# Designing an antibody against a Nocardia DUF6221 protein

A tyrosine stands between an aspartate and a glutamate near the C terminus of our target, a DUF6221 family protein from Nocardia. This acidic loop and the helix before it make up the site. The binder is an antibody Fv. All structures and binding effects here are model predictions, and experiments might show something different.

Target sequence, possibly one domain of the protein: MTIEEFIEARLAEDEQIAQAAAGAPWSAPMPPWVHVEAKAIAADKERLGHLGYVGTIDRDIDRTHVIRHDPAHVLRQCAALRTALKTGKTTKEIAAIWSDHSDYEPGWMTDTE

Starting design: VH: EVQLQQSGAELVKPGASVKLSCTASGFNITEVFMHWVKQRPEKGLEWIGRINTYVNRTKYDPKFQDKATITADTSSNTAYLQLSSLTSEDTAVYYCAGQVSRYIEYWGQGTTLTVSS VL: DIQMTQSPASLSASVGETVTITCRASGNIDNRLAWYQQKQGKSPQLLVYNANSLEDGVPSRFSGSGSGTQYSLKINSLQPEDFGSYYCQHTKTPLTTFGGGTKLEIK

Heavy-chain residues carry the prefix H:, light-chain residues L:, and target residues none. Numbering runs sequentially along each chain.

At the start, H:Phe33 rests against Tyr104 and Pro106, and H:Tyr54 against Ala96 and Met109. H:Arg57 forms a salt bridge with Asp100, while H:Arg102 and L:Arg32 pair with Asp103. The backbones of H:Glu31 and H:Val100 hydrogen-bond to that of Gly107. Each round modifies the current lead, initially this design.

## Round 1: H:V32I and H:S101T

The forecast for H:V32I with H:S101T is probably a much worse binder. In the lead, H:Val32 of CDR-H1 grazes Pro106, and H:Ser101 of CDR-H3 brushes Tyr104, Glu105 and Pro106. Each substitution adds only a carbon, yet the variant cannot be placed reliably on the target. Such faint contacts do not explain the loss.

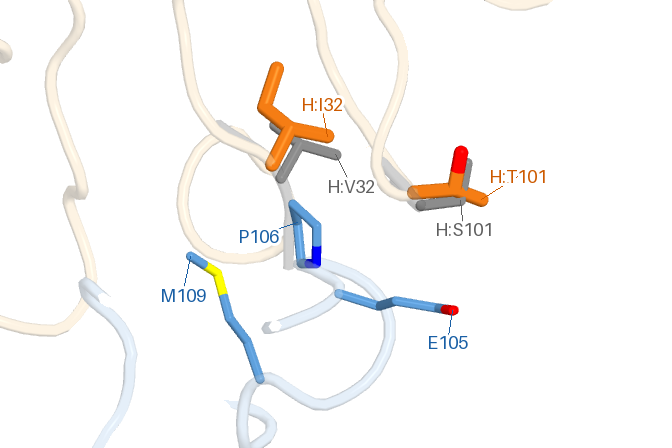
H:S101T and H:V32I near Glu105, Pro106 and Met109, with old side chains gray, new ones orange and target residues blue. Here and below, any dashes link polar atoms that lie close in one sampled model; the text counts only contacts that most of the models share.

## Round 2: H:T30K and H:V32Y

Predicted affinity after H:T30K and H:V32Y stands far below that of the current lead. H:Thr30 lies at the edge of Met109, and H:Val32 at the edge of Pro106. Larger side chains might disturb CDR-H1, which also carries H:Glu31 and H:Phe33, but no dependable complex emerges to confirm this. The starting design stays.

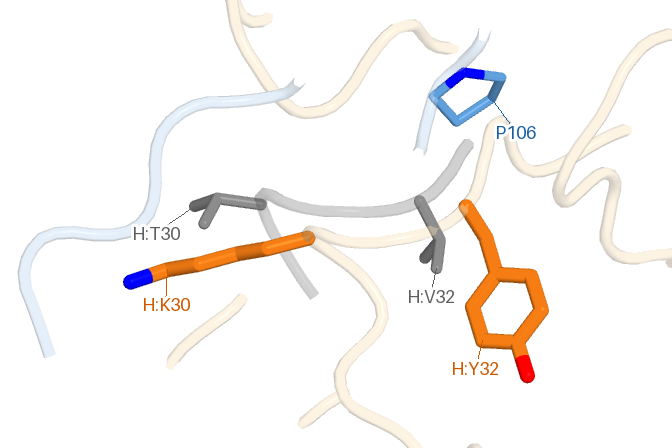
H:V32Y and H:T30K, shown with Pro106.

## Round 3: H:N52H and H:S101K

Applied to the current lead, H:N52H with H:S101K is predicted to favor binding. In CDR-H2, H:Asn52 gives up a hydrogen bond to Ser99, and the histidine lies against Tyr104 instead. H:Lys101 settles against Glu105, which the serine only brushed. Elsewhere, H:Lys59 gains a salt bridge to Asp100, L:Pro94 meets the same aspartate, and L:Arg32 hydrogen-bonds to Ser102.

A ring beside a tyrosine and a positive charge near an acidic loop both make chemical sense, although the lysine forms no salt bridge. We cannot divide the credit, and both substitutions enter the new lead.

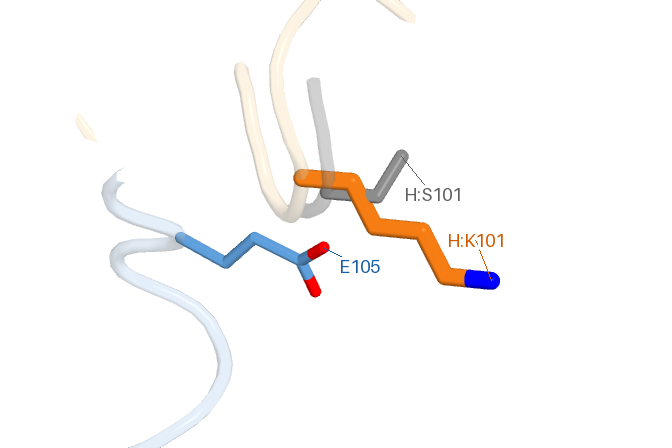
H:S101K beside Glu105.

## Round 4: H:K101N and L:P94T

H:K101N with L:P94T greatly weakens computed binding. Asparagine lacks the reach and charge that lysine brings to Glu105. Threonine replaces the rigid CDR-L3 proline lying against Asp100. Either change could be responsible, and the variant's position on the target is uncertain, so the round 3 lead remains.

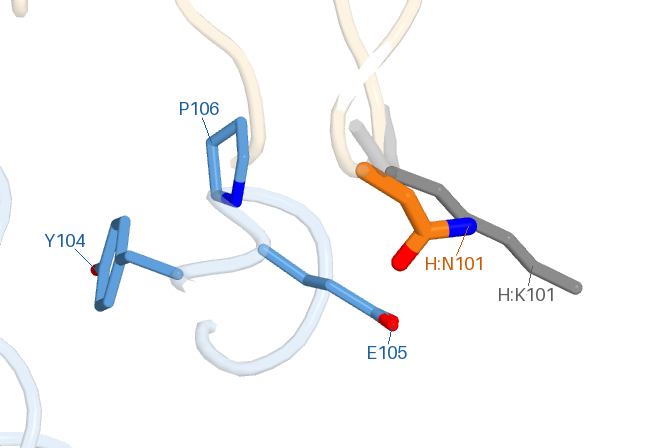
H:K101N laid onto the earlier design's pose, with Tyr104, Glu105 and Pro106.

## Round 5: H:Y54N and L:P94E

Under the H:Y54N and L:P94E variant, interaction with the target is expected to be strongly disfavored. No convincing binding geometry is found. Asparagine offers much less surface than the tyrosine ring that covers Ala96 and Met109, and glutamate at L:94 would put a negative charge beside Asp100. Both are plausible costs, and neither substitution is kept.

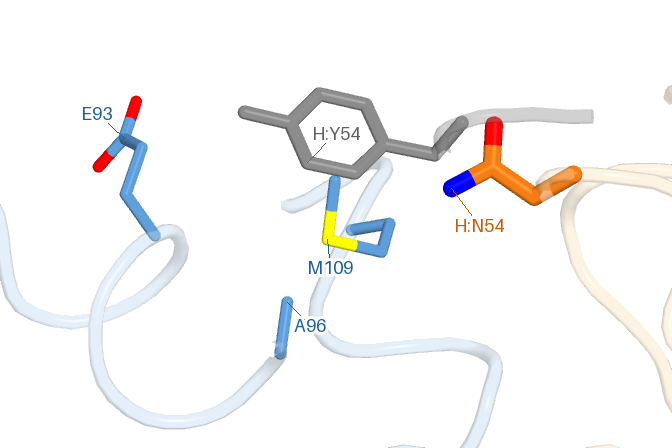
H:Y54N near Glu93, Ala96 and Met109.

## Round 6: H:V32D and L:P94F

Introduced into the current lead, H:V32D with L:P94F produces a large predicted loss in binding. Aspartate brings charge to a hydrophobic position near Pro106, while phenylalanine replaces the compact proline next to Asp100. The complex is too uncertain to read new contacts from. Larger and charged replacements for H:Val32 have now both fared poorly, perhaps because valine supports the loop's shape, though always alongside another change.

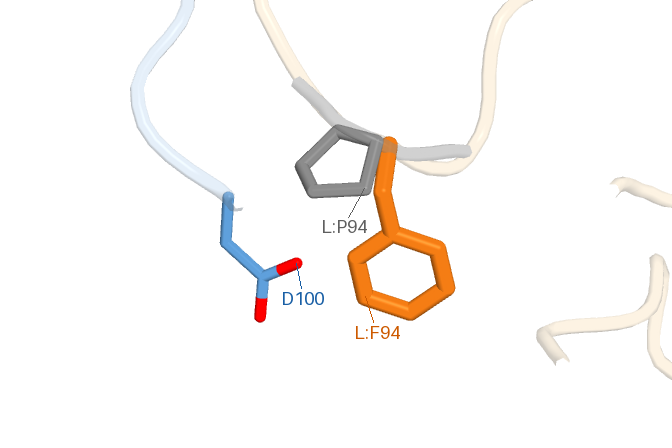
L:P94F laid onto the earlier design's pose, with Asp100.

## Round 7: H:T30S and H:F33L

H:T30S with H:F33L probably makes a far poorer binder, and its placement is unresolved. H:Thr30 only skims Pro106 and Met109, whereas H:Phe33 sits firmly against Tyr104 and Pro106. Flat aromatic faces pair well with tyrosine and proline rings, and branched leucine is an imperfect stand-in. That makes H:F33L the likelier cause, by inference only.

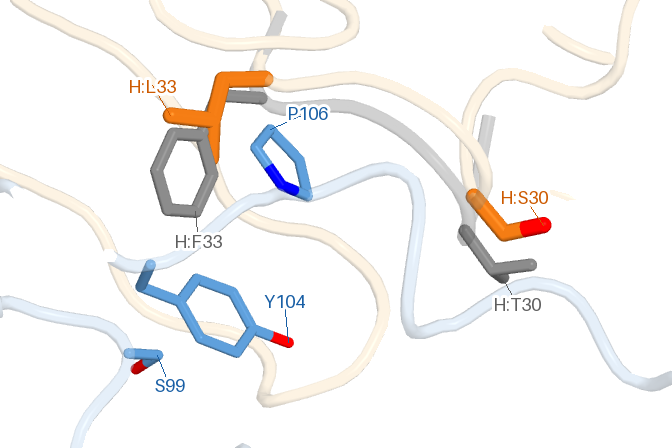
H:F33L and H:T30S, shown with Ser99, Tyr104 and Pro106.

## Round 8: H:Y54I and H:R102M

Modelled affinity after H:Y54I and H:R102M falls well below that of the current lead. Isoleucine keeps a hydrophobic group at H:54 but loses the ring over Ala96 and Met109. Methionine keeps much of arginine's length but cannot make its salt bridge with Asp103. With no trustworthy arrangement to inspect, we can only suspect that hydrophobic bulk replaces neither ring nor charge.

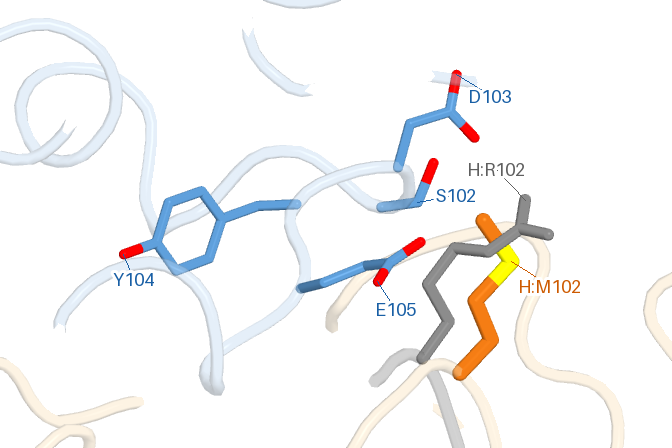
H:R102M near Ser102, Asp103, Tyr104 and Glu105.

## Round 9: H:E31D and H:Y54F

Applied to the current lead, H:E31D with H:Y54F favors binding in the prediction. H:Asp31 keeps the backbone hydrogen bond to Gly107 and the contact with Thr110, leaves Met109, and gains a salt bridge with Lys92. H:Phe54 also leaves Met109 and lies along the helix, against Lys92, Glu93 and Ala96. H:Arg102 adds a salt bridge to Glu105.

The shorter acid may present its charge better to Lys92, and a ring without a hydroxyl may sit more easily on alanine and the aliphatic parts of the neighboring side chains. Neither is tested alone. Both are carried forward in the new lead.

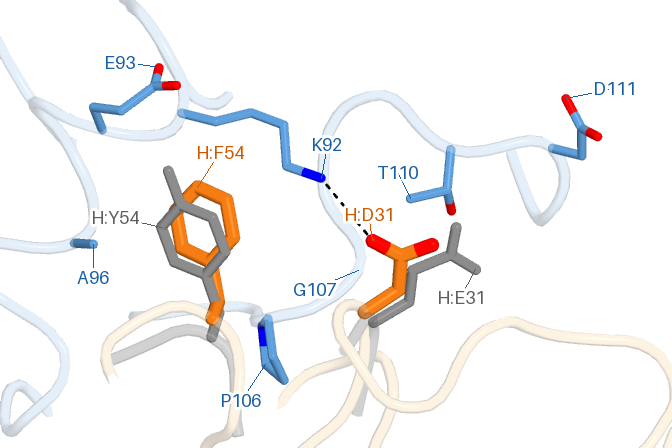
H:E31D and H:Y54F, shown with Lys92, Glu93, Ala96, Gly107 and Thr110.

## Round 10: H:K59R and L:T91S

H:K59R with L:T91S has essentially no effect on predicted binding. Arginine at H:59 preserves the lysine's salt bridge with Asp100, and serine at L:91 stays as marginal to Ser102 as threonine was. Either basic residue seems able to serve this aspartate. With nothing gained, the round 9 lead stays.

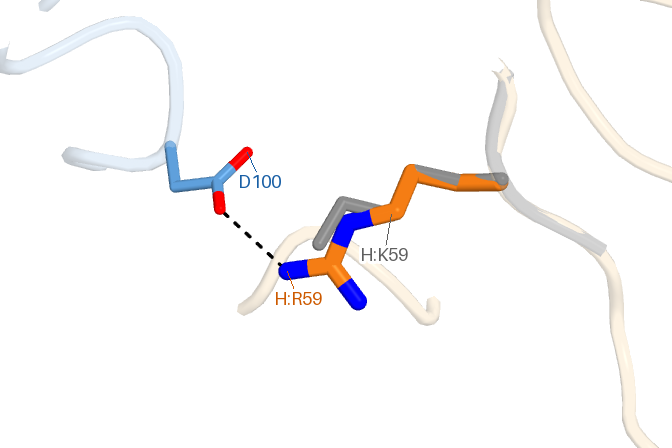
H:K59R beside Asp100.

## Round 11: H:F54R and H:K101W

With H:F54R and H:K101W, the modelled interaction is heavily disfavored. Arginine could in principle pair with Glu93, but it also brings positive charge toward Lys92 and removes the ring from Ala96. Tryptophan puts a bulky, neutral group where lysine meets Glu105. The variant finds no well-defined orientation, so these explanations remain tentative.

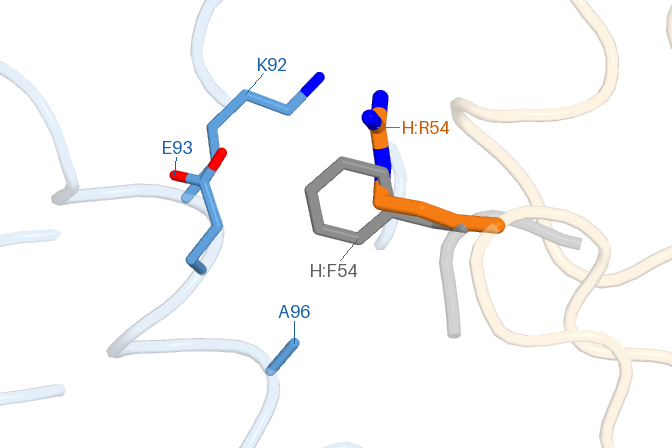
H:F54R laid onto the earlier design's pose, with Lys92, Glu93 and Ala96.

## Round 12: H:F33G and L:K92R

Introduced into the current lead, H:F33G with L:K92R produces a steep loss in computed binding. H:Gly33 loses Tyr104 and scarcely reaches Pro106. L:Arg92 makes a backbone hydrogen bond with Ser102, which the lysine only grazed. H:His52 now contacts Ser99 and hydrogen-bonds to its backbone, and H:Gln99 meets Pro106.

At the helix, however, H:Asp31 loses its salt bridge to the target's Lys92, and H:Phe54 lets go of Lys92 and Glu93. Removing the ring may let the interface shift, at a cost the new contacts do not repay. The lead is unchanged.

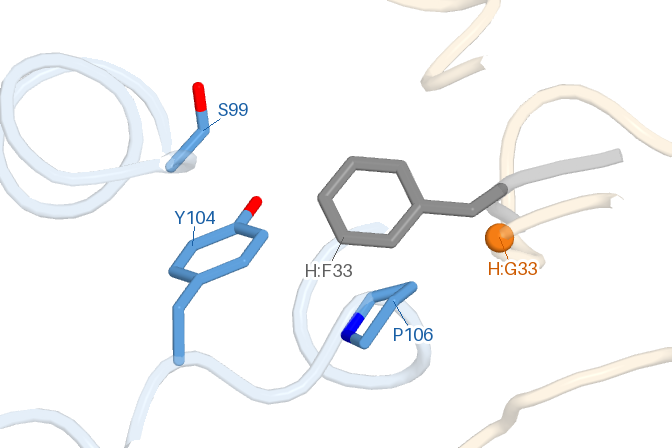
H:F33G, shown with Ser99, Tyr104 and Pro106.

## Round 13: H:R50L and H:K101H

The outlook for H:R50L with H:K101H is probably a much weaker binder. In the lead, H:Arg50 of CDR-H2 forms a salt bridge with Asp100, which leucine cannot do. Histidine is shorter than the lysine facing Glu105 and mostly uncharged at neutral pH. Losing positive charge opposite an acidic loop is a reasonable explanation, though the variant yields no reliable complex.

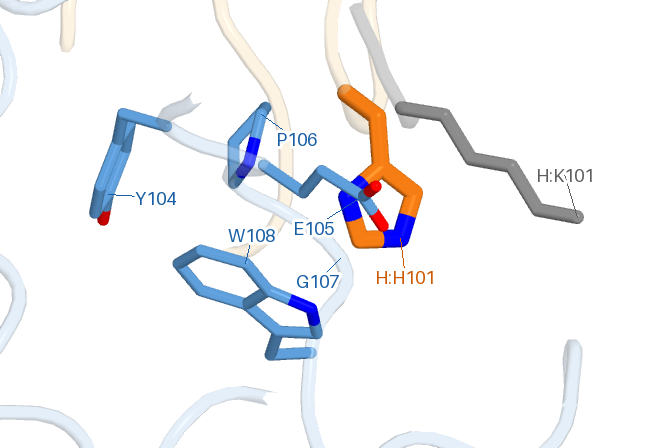
H:K101H laid onto the earlier design's pose, with the target loop from Tyr104 to Trp108.

## Round 14: H:F54V and H:K101A

Expected affinity after H:F54V and H:K101A sits far beneath that of the current lead. Both side chains shrink: valine is unlikely to span Lys92, Glu93 and Ala96 as phenylalanine does, and alanine offers Glu105 little surface and no charge. How this variant would sit on the target is unclear, and we cannot separate the two effects.

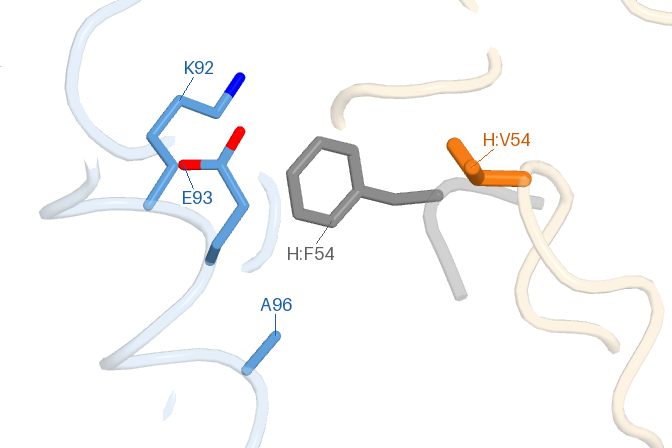
H:F54V laid onto the earlier design's pose, with Lys92, Glu93 and Ala96.

## Round 15: H:R102G and L:P94N

Applied to the current lead, H:R102G with L:P94N is predicted to disfavor binding sharply. H:Arg102 lies against Asp103 and Glu105 and forms salt bridges with both, whereas glycine makes no lasting contact. L:Asn94 stays against Asp100 and adds a hydrogen bond to its backbone, while the hydrogen bond from L:Arg32 moves to the backbone of Ser102. Since L:94 keeps its contact, the missing arginine is the likelier cause, consistent with round 8.

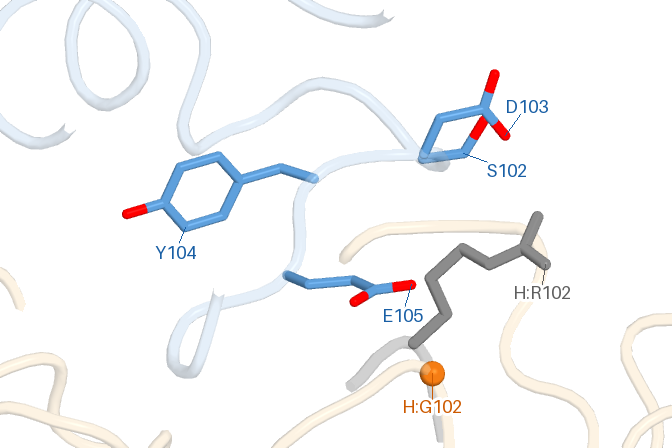
H:R102G near Ser102, Asp103, Tyr104 and Glu105.

## Round 16: H:F33L and H:V100D

H:F33L with H:V100D markedly weakens predicted binding, leaving the complex ill-defined. Leucine again removes the ring from Tyr104 and Pro106. H:Val100 binds Gly107 through its backbone, which aspartate could also do, but the new side chain brings negative charge toward an already acidic loop. Neither substitution is retained.

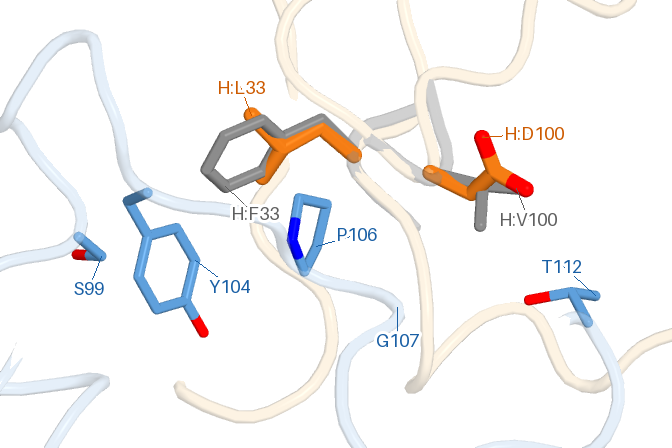
H:V100D and H:F33L laid onto the earlier design's pose, with Tyr104, Pro106 and Gly107.

## The final design

The best design overall is the round 9 lead, which carries H:E31D, H:N52H, H:Y54F and H:S101K with the light chain unchanged. It is predicted to bind far better than the start, and its modelled interface is moderately confident.

Final design: VH: EVQLQQSGAELVKPGASVKLSCTASGFNITDVFMHWVKQRPEKGLEWIGRIHTFVNRTKYDPKFQDKATITADTSSNTAYLQLSSLTSEDTAVYYCAGQVKRYIEYWGQGTTLTVSS VL: DIQMTQSPASLSASVGETVTITCRASGNIDNRLAWYQQKQGKSPQLLVYNANSLEDGVPSRFSGSGSGTQYSLKINSLQPEDFGSYYCQHTKTPLTTFGGGTKLEIK

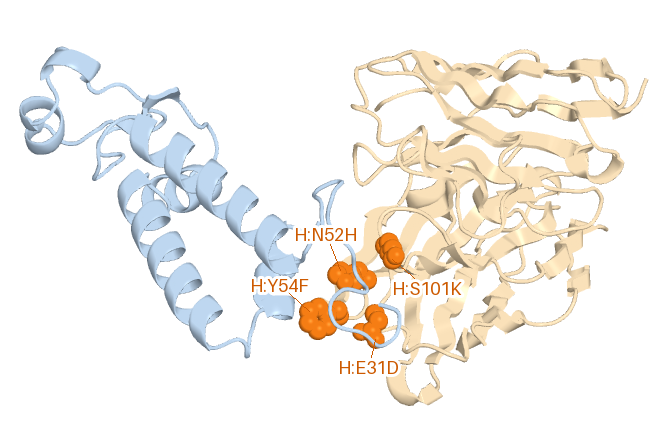
The whole final complex, with the target pale blue, the binder pale orange and side chains that differ from the start as orange spheres.

## What this target wants from a binder

The predictions favor positive charge along the acidic loop. H:Arg50, H:Arg57 and a lysine or arginine at H:59 serve Asp100. H:Arg102 bridges Asp103 and Glu105, L:Arg32 engages Ser102 and Asp103, and H:Lys101 lies against Glu105. The favored acid is H:Asp31, facing Lys92 on the helix.

They also favor rings: H:Phe33 against Tyr104 and Pro106, H:His52 against Tyr104, and H:Phe54 along the helix at Ala96. The backbones of H:31 and H:100 should stay within reach of Gly107.

The changes to avoid are nonaromatic residues at H:33 or H:54, loss of positive charge at H:50, H:101 or H:102, and new acids facing the loop. H:Val32 and L:Pro94 are safest left alone, since every variant replacing either fares much worse. All substitutions are made in pairs, so these preferences are inferred from patterns across rounds.